Side-chain recognition in a minibinder against a DUF2690 protein

The target is a DUF2690 domain-containing protein from Amycolatopsis vastitatis, possibly a single domain of it.

Target sequence: MSHLNSGGDWSEAYVELRYSLKCHTAWARLSNAYGPDPGNFTGGYALIHRNSDLKQYRCDLVDAAENTSCYTAMVYDKDPITSSAYGFDHDWKLRHWVKAWTSPY

Starting minibinder sequence: MRRMMDQVNFMIPNMFAMMLRLAERAAERDPEVVRIMREAQRNFRSSMERMARLEERVYRGGDRRAFREFMREGMRLMQSMMPTMMEFMRRLQ

Modelled complex:
Amino acid sequence: MSHLNSGGDWSEAYVELRYSLKCHTAWARLSNAYGPDPGNFTGGYALIHRNSDLKQYRCDLVDAAENTSCYTAMVYDKDPITSSAYGFDHDWKLRHWVKAWTSPY
Amino acid sequence: MRRMMDQVNFMIPNMFAMMLRLAERAAERDPEVVRIMREAQRNFRSSMERMARLEERVYRGGDRRAFREFMREGMRLMQSMMPTMMEFMRRLQ
Repeated sequence: MSHLNSGGDWSEAYVELRYSLKCHTAWARLSNAYGPDPGNFTGGYALIHRNSDLKQYRCDLVDAAENTSCYTAMVYDKDPITSSAYGFDHDWKLRHWVKAWTSPY
Repeated sequence: MRRMMDQVNFMIPNMFAMMLRLAERAAERDPEVVRIMREAQRNFRSSMERMARLEERVYRGGDRRAFREFMREGMRLMQSMMPTMMEFMRRLQ
């Protein structure tokens, strides 16, 4: 899991690369995040990205709330396939965009 | 300085996400796209890490040289993504 940040300002929001060992699948989850502000149509989002063939899914934060989350659809990623997760959000308290990503796994 | 950096921090991830979507579709037609996008992904991550360190110096000390370097690196990254995205779109036609 990776907390979102910008310029050393760490957000409470974090992005995770989640796994199902039973299904051999991965997905991204963006948690503890801020939804879109009033008057801002673009909220934060997460991406799951399968590194072998570039398959990707996105989830968008749609609830205008200070503590919301989203998760993506799953990609099949049985070894040796790897995936990465990206998270992007506009933190209401820091008043700027923050970001993070996970290492391939 | 902060407002301009915030605009760059908004634009670049959105361009990267768009490039990923185009690459996904183009890769179905040409496996070479995977190699191209792997390189682009490395460049994106490396540039964003450098930009984050520059951004920190601006926020903590008002370092105007770091600000100019941040903006230069952001412009370079966006300029590098544009031809790659156009190439992916061409392959989809």

All structures and binding effects described here are inferred by computation, not observed in experiments.

The first step is N14→M + V33→W + R38→L. On helix 1 of the binder, N14 hydrogen-bonds to the target's Y45, while on helix 2, V33 and R38 only graze the target's L54 and N51, respectively. Predicted binding is greatly diminished by these edits, and the starting design is kept. The variant has no reliable position on the target, so its contacts cannot be read. Methionine cannot reproduce the amide's hydrogen bond, and tryptophan adds considerable bulk, but the loss cannot be assigned to any one edit.

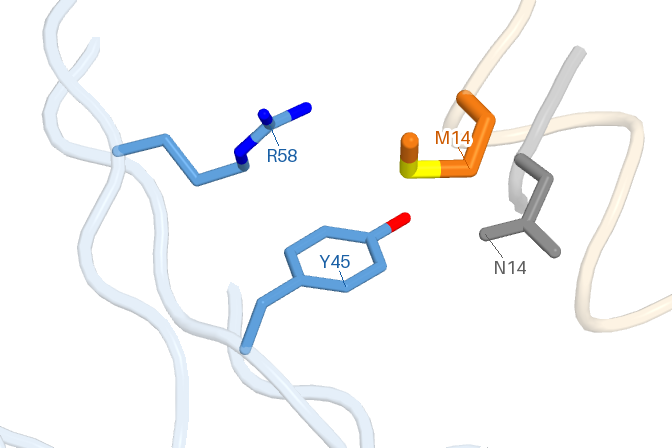
N14→M beside target residues Y45 and R58, with the old side chain in gray, the new one in orange and the target's residues in blue. Each close-up shows one of several predicted models, with close polar atoms joined by dashes; the description keeps to bonds found in a majority of the models.

The next edit lies on helix 3, where the binder's L92 makes no lasting contact with the target. With L92→M, the modelled association seems to hold, and the edit is not adopted. Methionine makes no lasting contact either, so this exchange of hydrophobic side chains probably leaves the interface undisturbed.

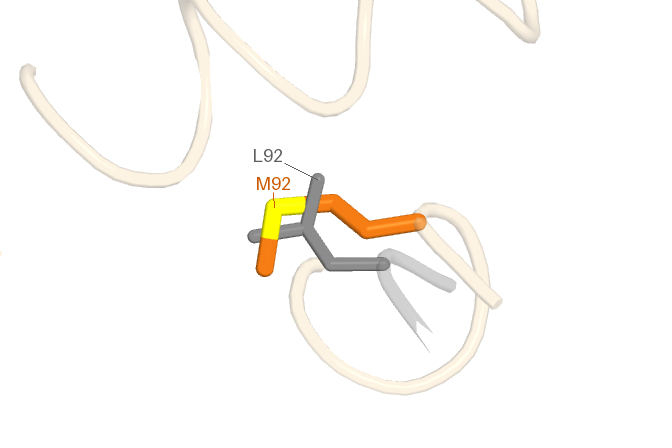
L92→M, with no target residue near enough to be drawn.

In L20→I + R38→E + E55→D, the binder's L20 on helix 1 starts out against the target's H49. On helix 2, R38 brushes the target's N51, and E55 lies on the target's loop at S6 and G7, hydrogen-bonding to S6. Given these edits, the model would expect binding that is much weaker than the starting design's, and they are dropped. No dependable complex emerges. The shorter aspartate may fall short of the loop, although the altered branching at position 20 or the charge reversal at 38 could also be responsible.

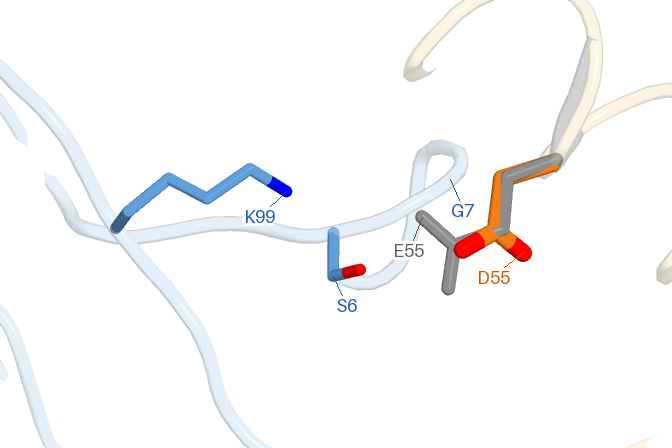
E55→D, laid onto the earlier design's pose, with target residues S6, G7 and K99.

Here E24→Q is examined. The binder's E24, on helix 1, rests along the target's strand residues L54, K55 and Q56 and forms a salt bridge with K55. Predicted binding is diminished by the edit, so glutamate stays. The variant's placement is uncertain. Because glutamine keeps nearly the same shape but has no charge, loss of the attraction to K55 is the likely cause.

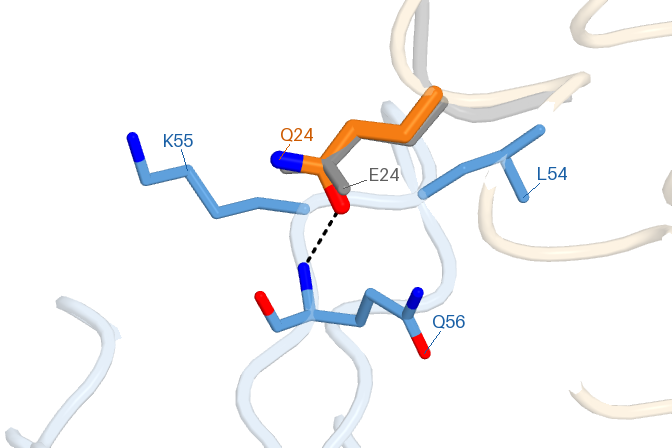
E24→Q with target residues L54, K55 and Q56.

E55→L changes only the helix 2 glutamate that lies against the target's S6 and G7 and hydrogen-bonds to S6. With this edit, the computed association seems to deteriorate sharply, and the starting design stands. The model finds no trustworthy bound arrangement. Leucine's side chain cannot form hydrogen bonds, which suggests that this loop needs a polar partner.

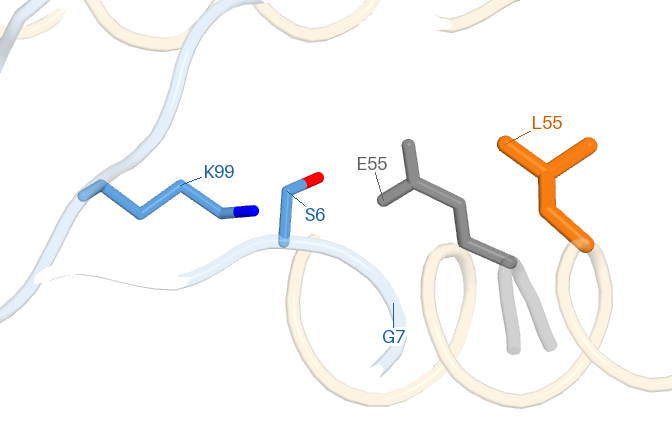
E55→L, laid onto the earlier design's pose, with target residues S6, G7 and K99.

N14→D replaces the helix 1 amide that hydrogen-bonds to the target's Y45. Given this edit, the model would expect binding that is greatly diminished, and asparagine is retained. The variant cannot be placed with confidence. Aspartate matches asparagine in size, but it is charged and lacks a hydrogen-bond donor, and either difference may be unwelcome beside the tyrosine.

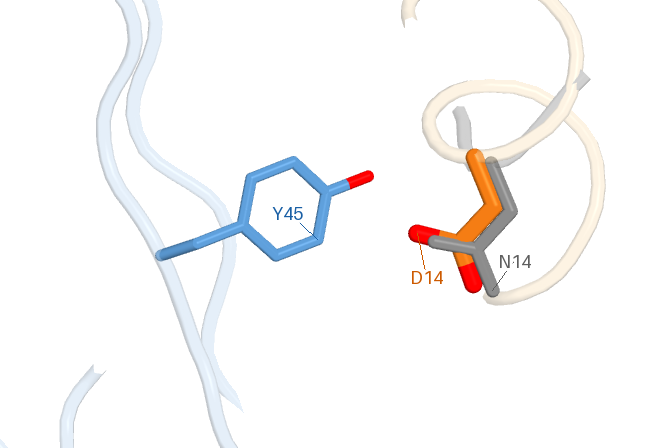
N14→D, laid onto the earlier design's pose, with target residue Y45.

Here D6→A is examined. Near the start of helix 1, the binder's D6 sits against the target's H96 and hydrogen-bonds to the backbone of its W97. Predicted binding is severely reduced by the edit, which is discarded. There is no settled complex to inspect, but a methyl group cannot accept a hydrogen bond, so this end of the helix plausibly loses an anchor.

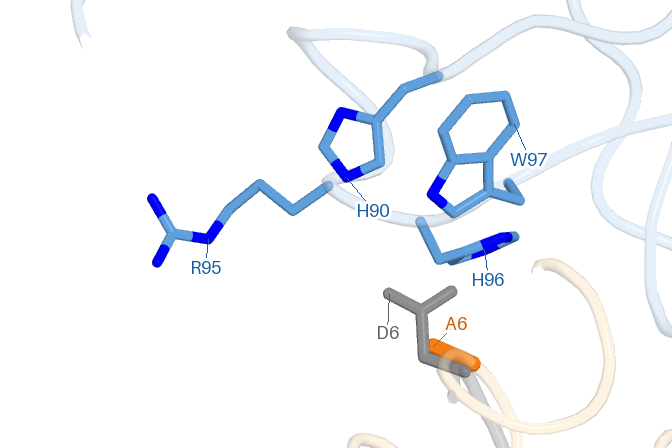
D6→A, laid onto the earlier design's pose, with target residues H90, R95, H96 and W97.

D6→H puts a larger polar side chain in place of the same aspartate, the partner of the target's H96 and W97. With this edit, the modelled association seems to deteriorate greatly, and the starting sequence remains the best design so far. The bound position is again unresolved. Taken with the alanine result, this suggests that the site favors a compact carboxylate and that polarity alone is insufficient.

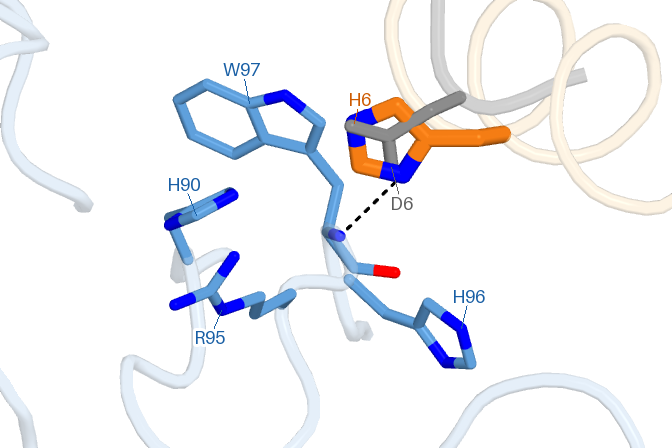
D6→H with target residues H90, R95, H96 and W97.

A17→V enlarges a small helix 1 residue that touches the target's Y45. Given this edit, the model would expect binding that is improved, and the variant becomes the best design so far. Valine keeps the Y45 contact and also reaches the target's L47. Elsewhere, the binder's E56 meets the target's G8, while the binder's P13 loses a backbone hydrogen bond to Y45 and its V34 leaves the target's D53. The added methyl groups probably cover the hydrophobic strand surface well enough to outweigh those losses.

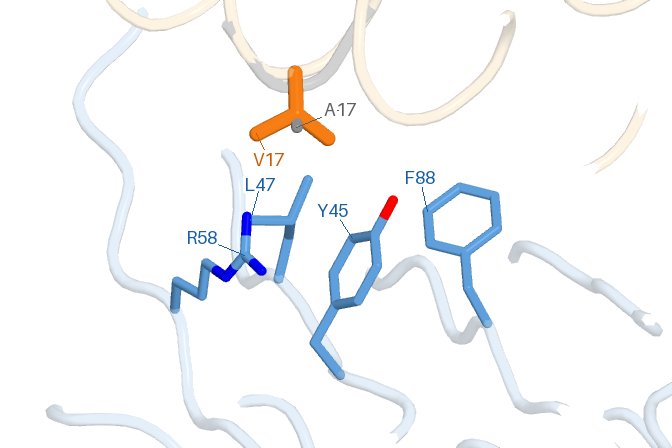
A17→V with target residues Y45, L47, R58 and F88.

Next, F10→Y + Q41→M + Y59→F is examined on the design carrying V17. The binder's F10, on helix 1, leans on the target's W97. On helix 2, Q41 touches and hydrogen-bonds to the target's Y86, and Y59 lies against the target's G7 and H96. Predicted binding is diminished by the combination, and none of it is kept. Y10 still meets W97, M41 contacts the target's H49 and Y86, and F59 adds the target's S6 and D9. New polar links also appear, including a salt bridge from the binder's R2 to that D9. The lost hydrogen bond to Y86 may outweigh these gains, but the edits are not tested separately.

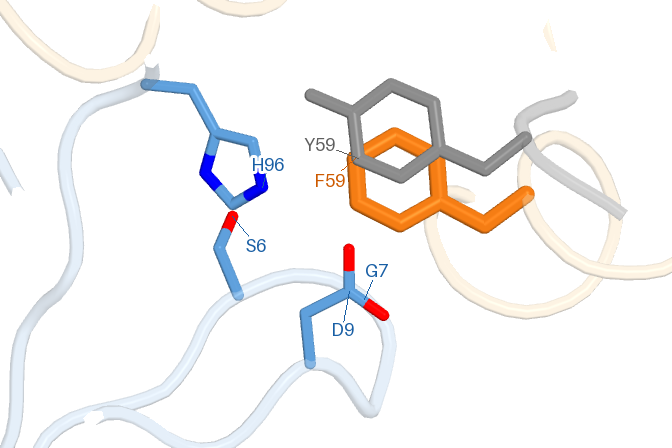
Y59→F with target residues S6, G7, D9 and H96.

A52→N alters a helix 2 residue that scarcely reaches the target's G7 and K99. With this edit, the predicted association seems to improve, and N52 joins V17 in the best design so far. The asparagine rests on the target's S6 and hydrogen-bonds to its N5, its K99 and the backbone of its G7. The binder's E55 also gains a salt bridge with K99, and Y59 reaches the target's D9. An amide both donates and accepts hydrogen bonds, which probably lets it span loop and strand where alanine leaves polar groups unengaged.

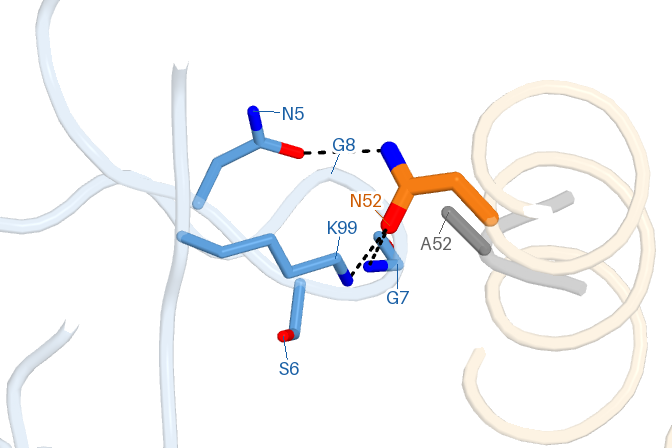
A52→N with target residues N5, S6, G7, G8 and K99.

R45→Q shortens a helix 2 residue that lies on the target's W101 and hydrogen-bonds to its S84, its Y86 and the backbone of its T102. Given this edit, the model would expect binding that is essentially unaltered, and it is not adopted. Glutamine preserves the Y86 bond and the W101 contact. Arginine's charge and further hydrogen bonds therefore appear to bring little net benefit.

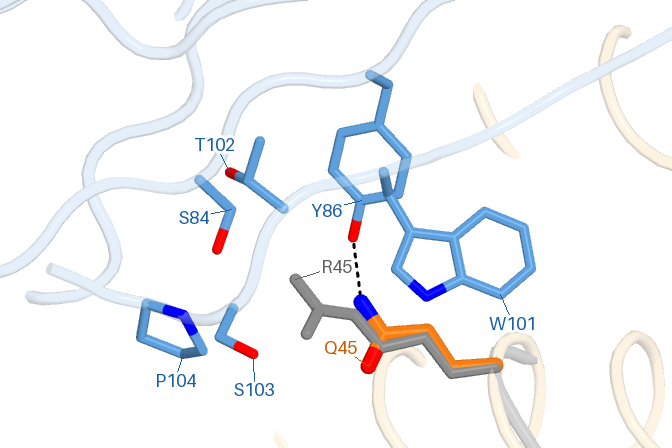
R45→Q with target residues S84, Y86, W101, T102, S103 and P104.

Here F16→I + N52→Y + Y59→W is examined. The binder's F16, on helix 1, contacts the target's Y86. On helix 2, N52 bonds to the target's N5, G7 and K99, and Y59 touches the target's G7, D9 and H96. Predicted binding is greatly diminished by these edits, and they are set aside. No credible bound position remains. Larger rings may crowd the loop and disrupt its hydrogen bonds, and isoleucine gives up an aromatic contact, but the share of each is unknown.

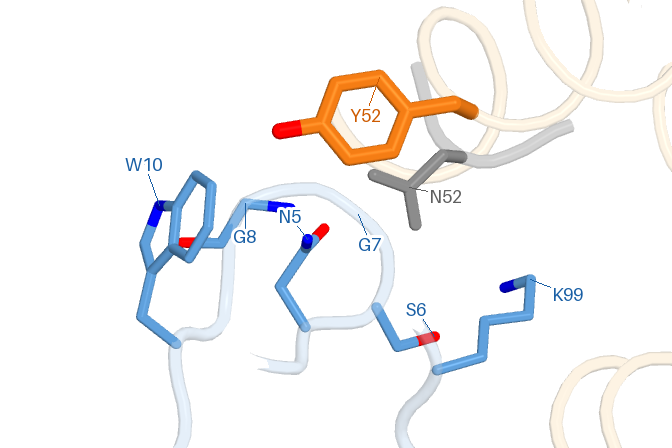
N52→Y with target residues N5, S6, G7, G8, W10 and K99.

E56→D trims a helix 2 glutamate that rests on the target's G7. With this edit, the computed association seems to hold, and the best design so far is unchanged. Aspartate still touches G7, so that contact apparently does not need the longer side chain. The salt bridge between the binder's E55 and the target's K99 disappears at no evident cost.

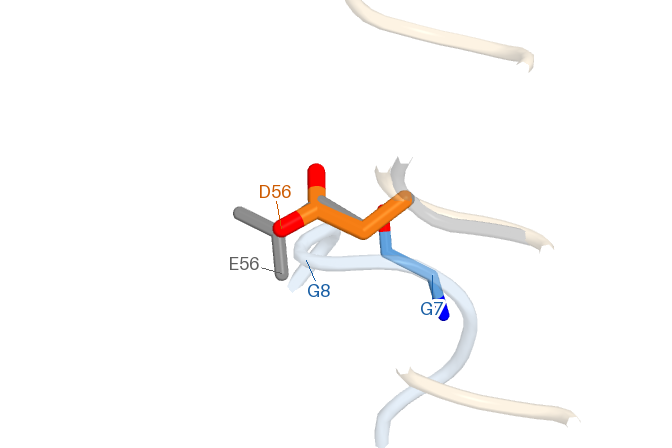
E56→D with target residues G7 and G8.

Q41→N shortens the helix 2 amide that hydrogen-bonds to the target's Y86. Given this edit, the model would expect binding that is about the same, so Q41 stays. Asparagine makes that bond too, suggesting that a polar partner for the tyrosine matters more than exact length.

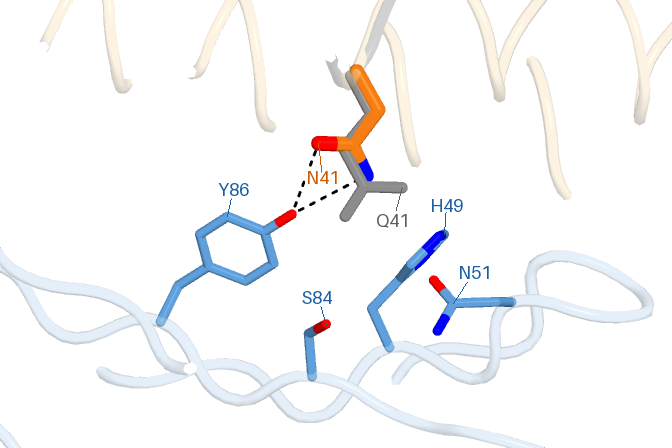
Q41→N with target residues H49, N51, S84 and Y86.

Here N52→D is examined, at the helix 2 position that touches the target's S6 and bonds to its N5, G7 and K99. Predicted binding is largely unaffected, and N52 is retained. Aspartate keeps the S6 contact and the G7 backbone bond but loses the bond to N5. It forms a salt bridge with K99 as the binder's E55 loses its own, so the gains and losses probably cancel.

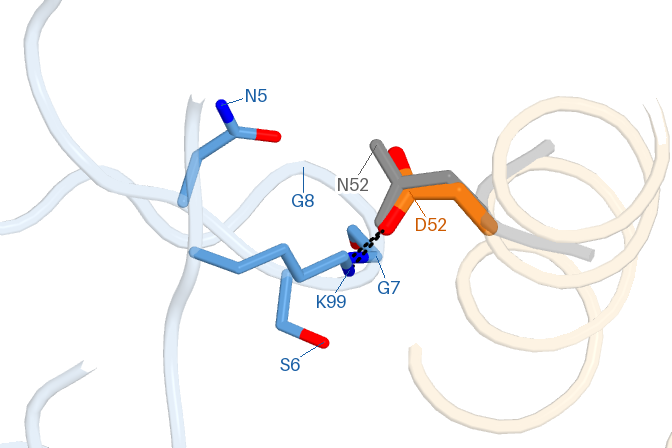
N52→D with target residues N5, S6, G7, G8 and K99.

N14→S + L20→A + V34→I involves both interface helices. On helix 1, N14 bonds to the target's Y45 and L20 lies on the target's H49, while V34 on helix 2 touches the target's L54. With these edits, the modelled association seems to deteriorate, and they are not carried forward. S14 hardly reaches Y45, and A20 gives up H49, though its backbone bonds to the target's Q56. I34 extends to the target's S52 and D53. Shrinking the helix 1 side chains may cost more than isoleucine recovers, although no edit is isolated.

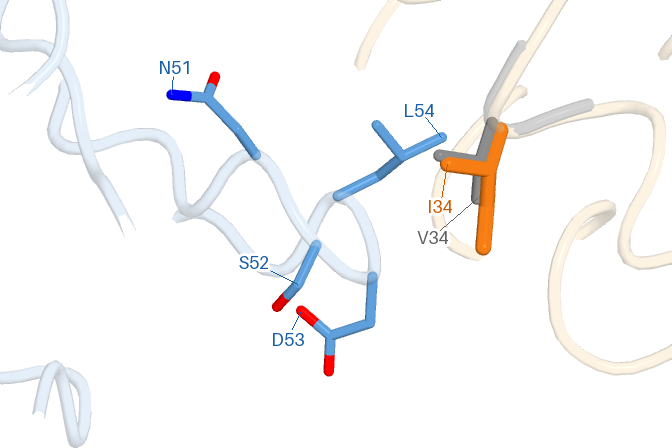
V34→I with target residues N51, S52, D53 and L54.

In P13→F + Q41→E + R45→Q, the binder's P13 on helix 1 starts out touching the target's F88. On helix 2, Q41 and R45 both bond to the target's Y86, and R45 also engages the target's S84, W101 and T102. Given these edits, the model would expect binding that is improved, and all are kept. F13 spreads across the target's Y45, Y86, F88 and K99. E41 hydrogen-bonds to the target's H49 as well as Y86, and Q45 retains Y86 and W101. The binder's F10 now reaches F88 too, although V17 loses the target's L47. Filling an aromatic patch, removing a proline from a helix and engaging H49 are all plausible contributions. R45→Q is neutral alone, which points toward the other edits without distinguishing between them.

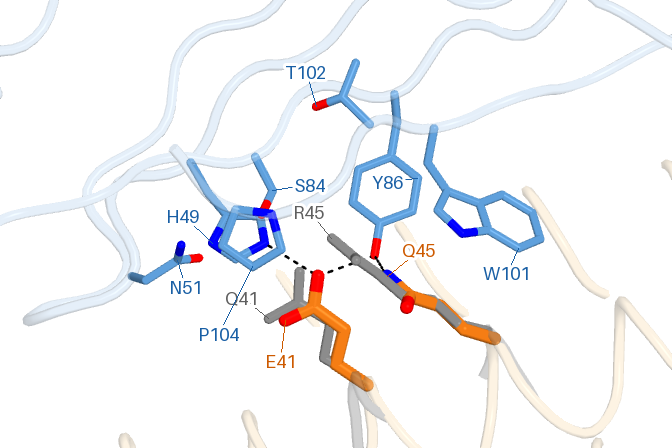
R45→Q and Q41→E with target residues H49, N51, S84, Y86, W101, T102 and P104.

The best design overall carries P13→F + A17→V + Q41→E + R45→Q + A52→N. It is predicted to bind far better than the starting design, and its interface is modelled with confidence.

Final sequence: MRRMMDQVNFMIFNMFVMMLRLAERAAERDPEVVRIMREAERNFQSSMERMNRLEERVYRGGDRRAFREFMREGMRLMQSMMPTMMEFMRRLQ

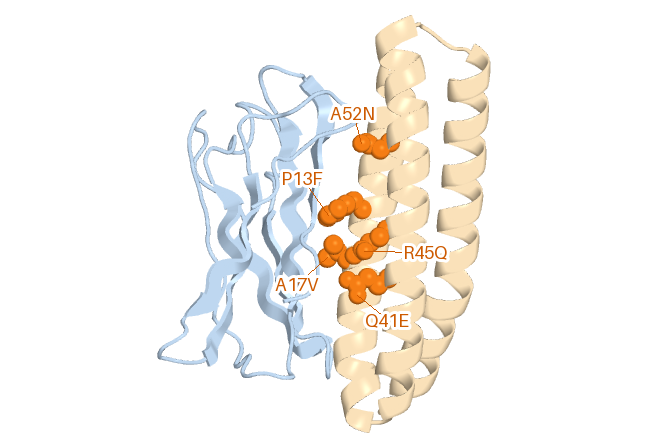
The whole final complex, with the target in pale blue, the binder in pale orange and the side chains that differ from the start as orange spheres.

The predictions favor a binder that covers the target's aromatic strand residues Y45, Y86, F88 and W97 with hydrophobic side chains, here F10, F13, F16 and V17 of helix 1. Of these, only valine's benefit is shown by a single edit. Around that patch they favor specific polar partners: aspartate at binder position 6 for the target's W97 backbone, asparagine at 14 for its Y45, and glutamate at 24 for its K55.

On helix 2, the predictions favor hydrogen-bonding side chains at 41 and 45 facing the target's Y86, and asparagine or aspartate at 52, with glutamate at 55, facing the target's K99 and its loop around S6 and G7. Positions 41, 45 and 56 tolerate shorter polar residues. The clearest changes to avoid are replacing the carboxylate at 6, putting an acid at 14, neutralizing 24 and making 55 hydrophobic. Larger rings at 52 and 59, methionine at 41 and smaller residues at 14 and 20 are also suspect, though they are tested only in combinations.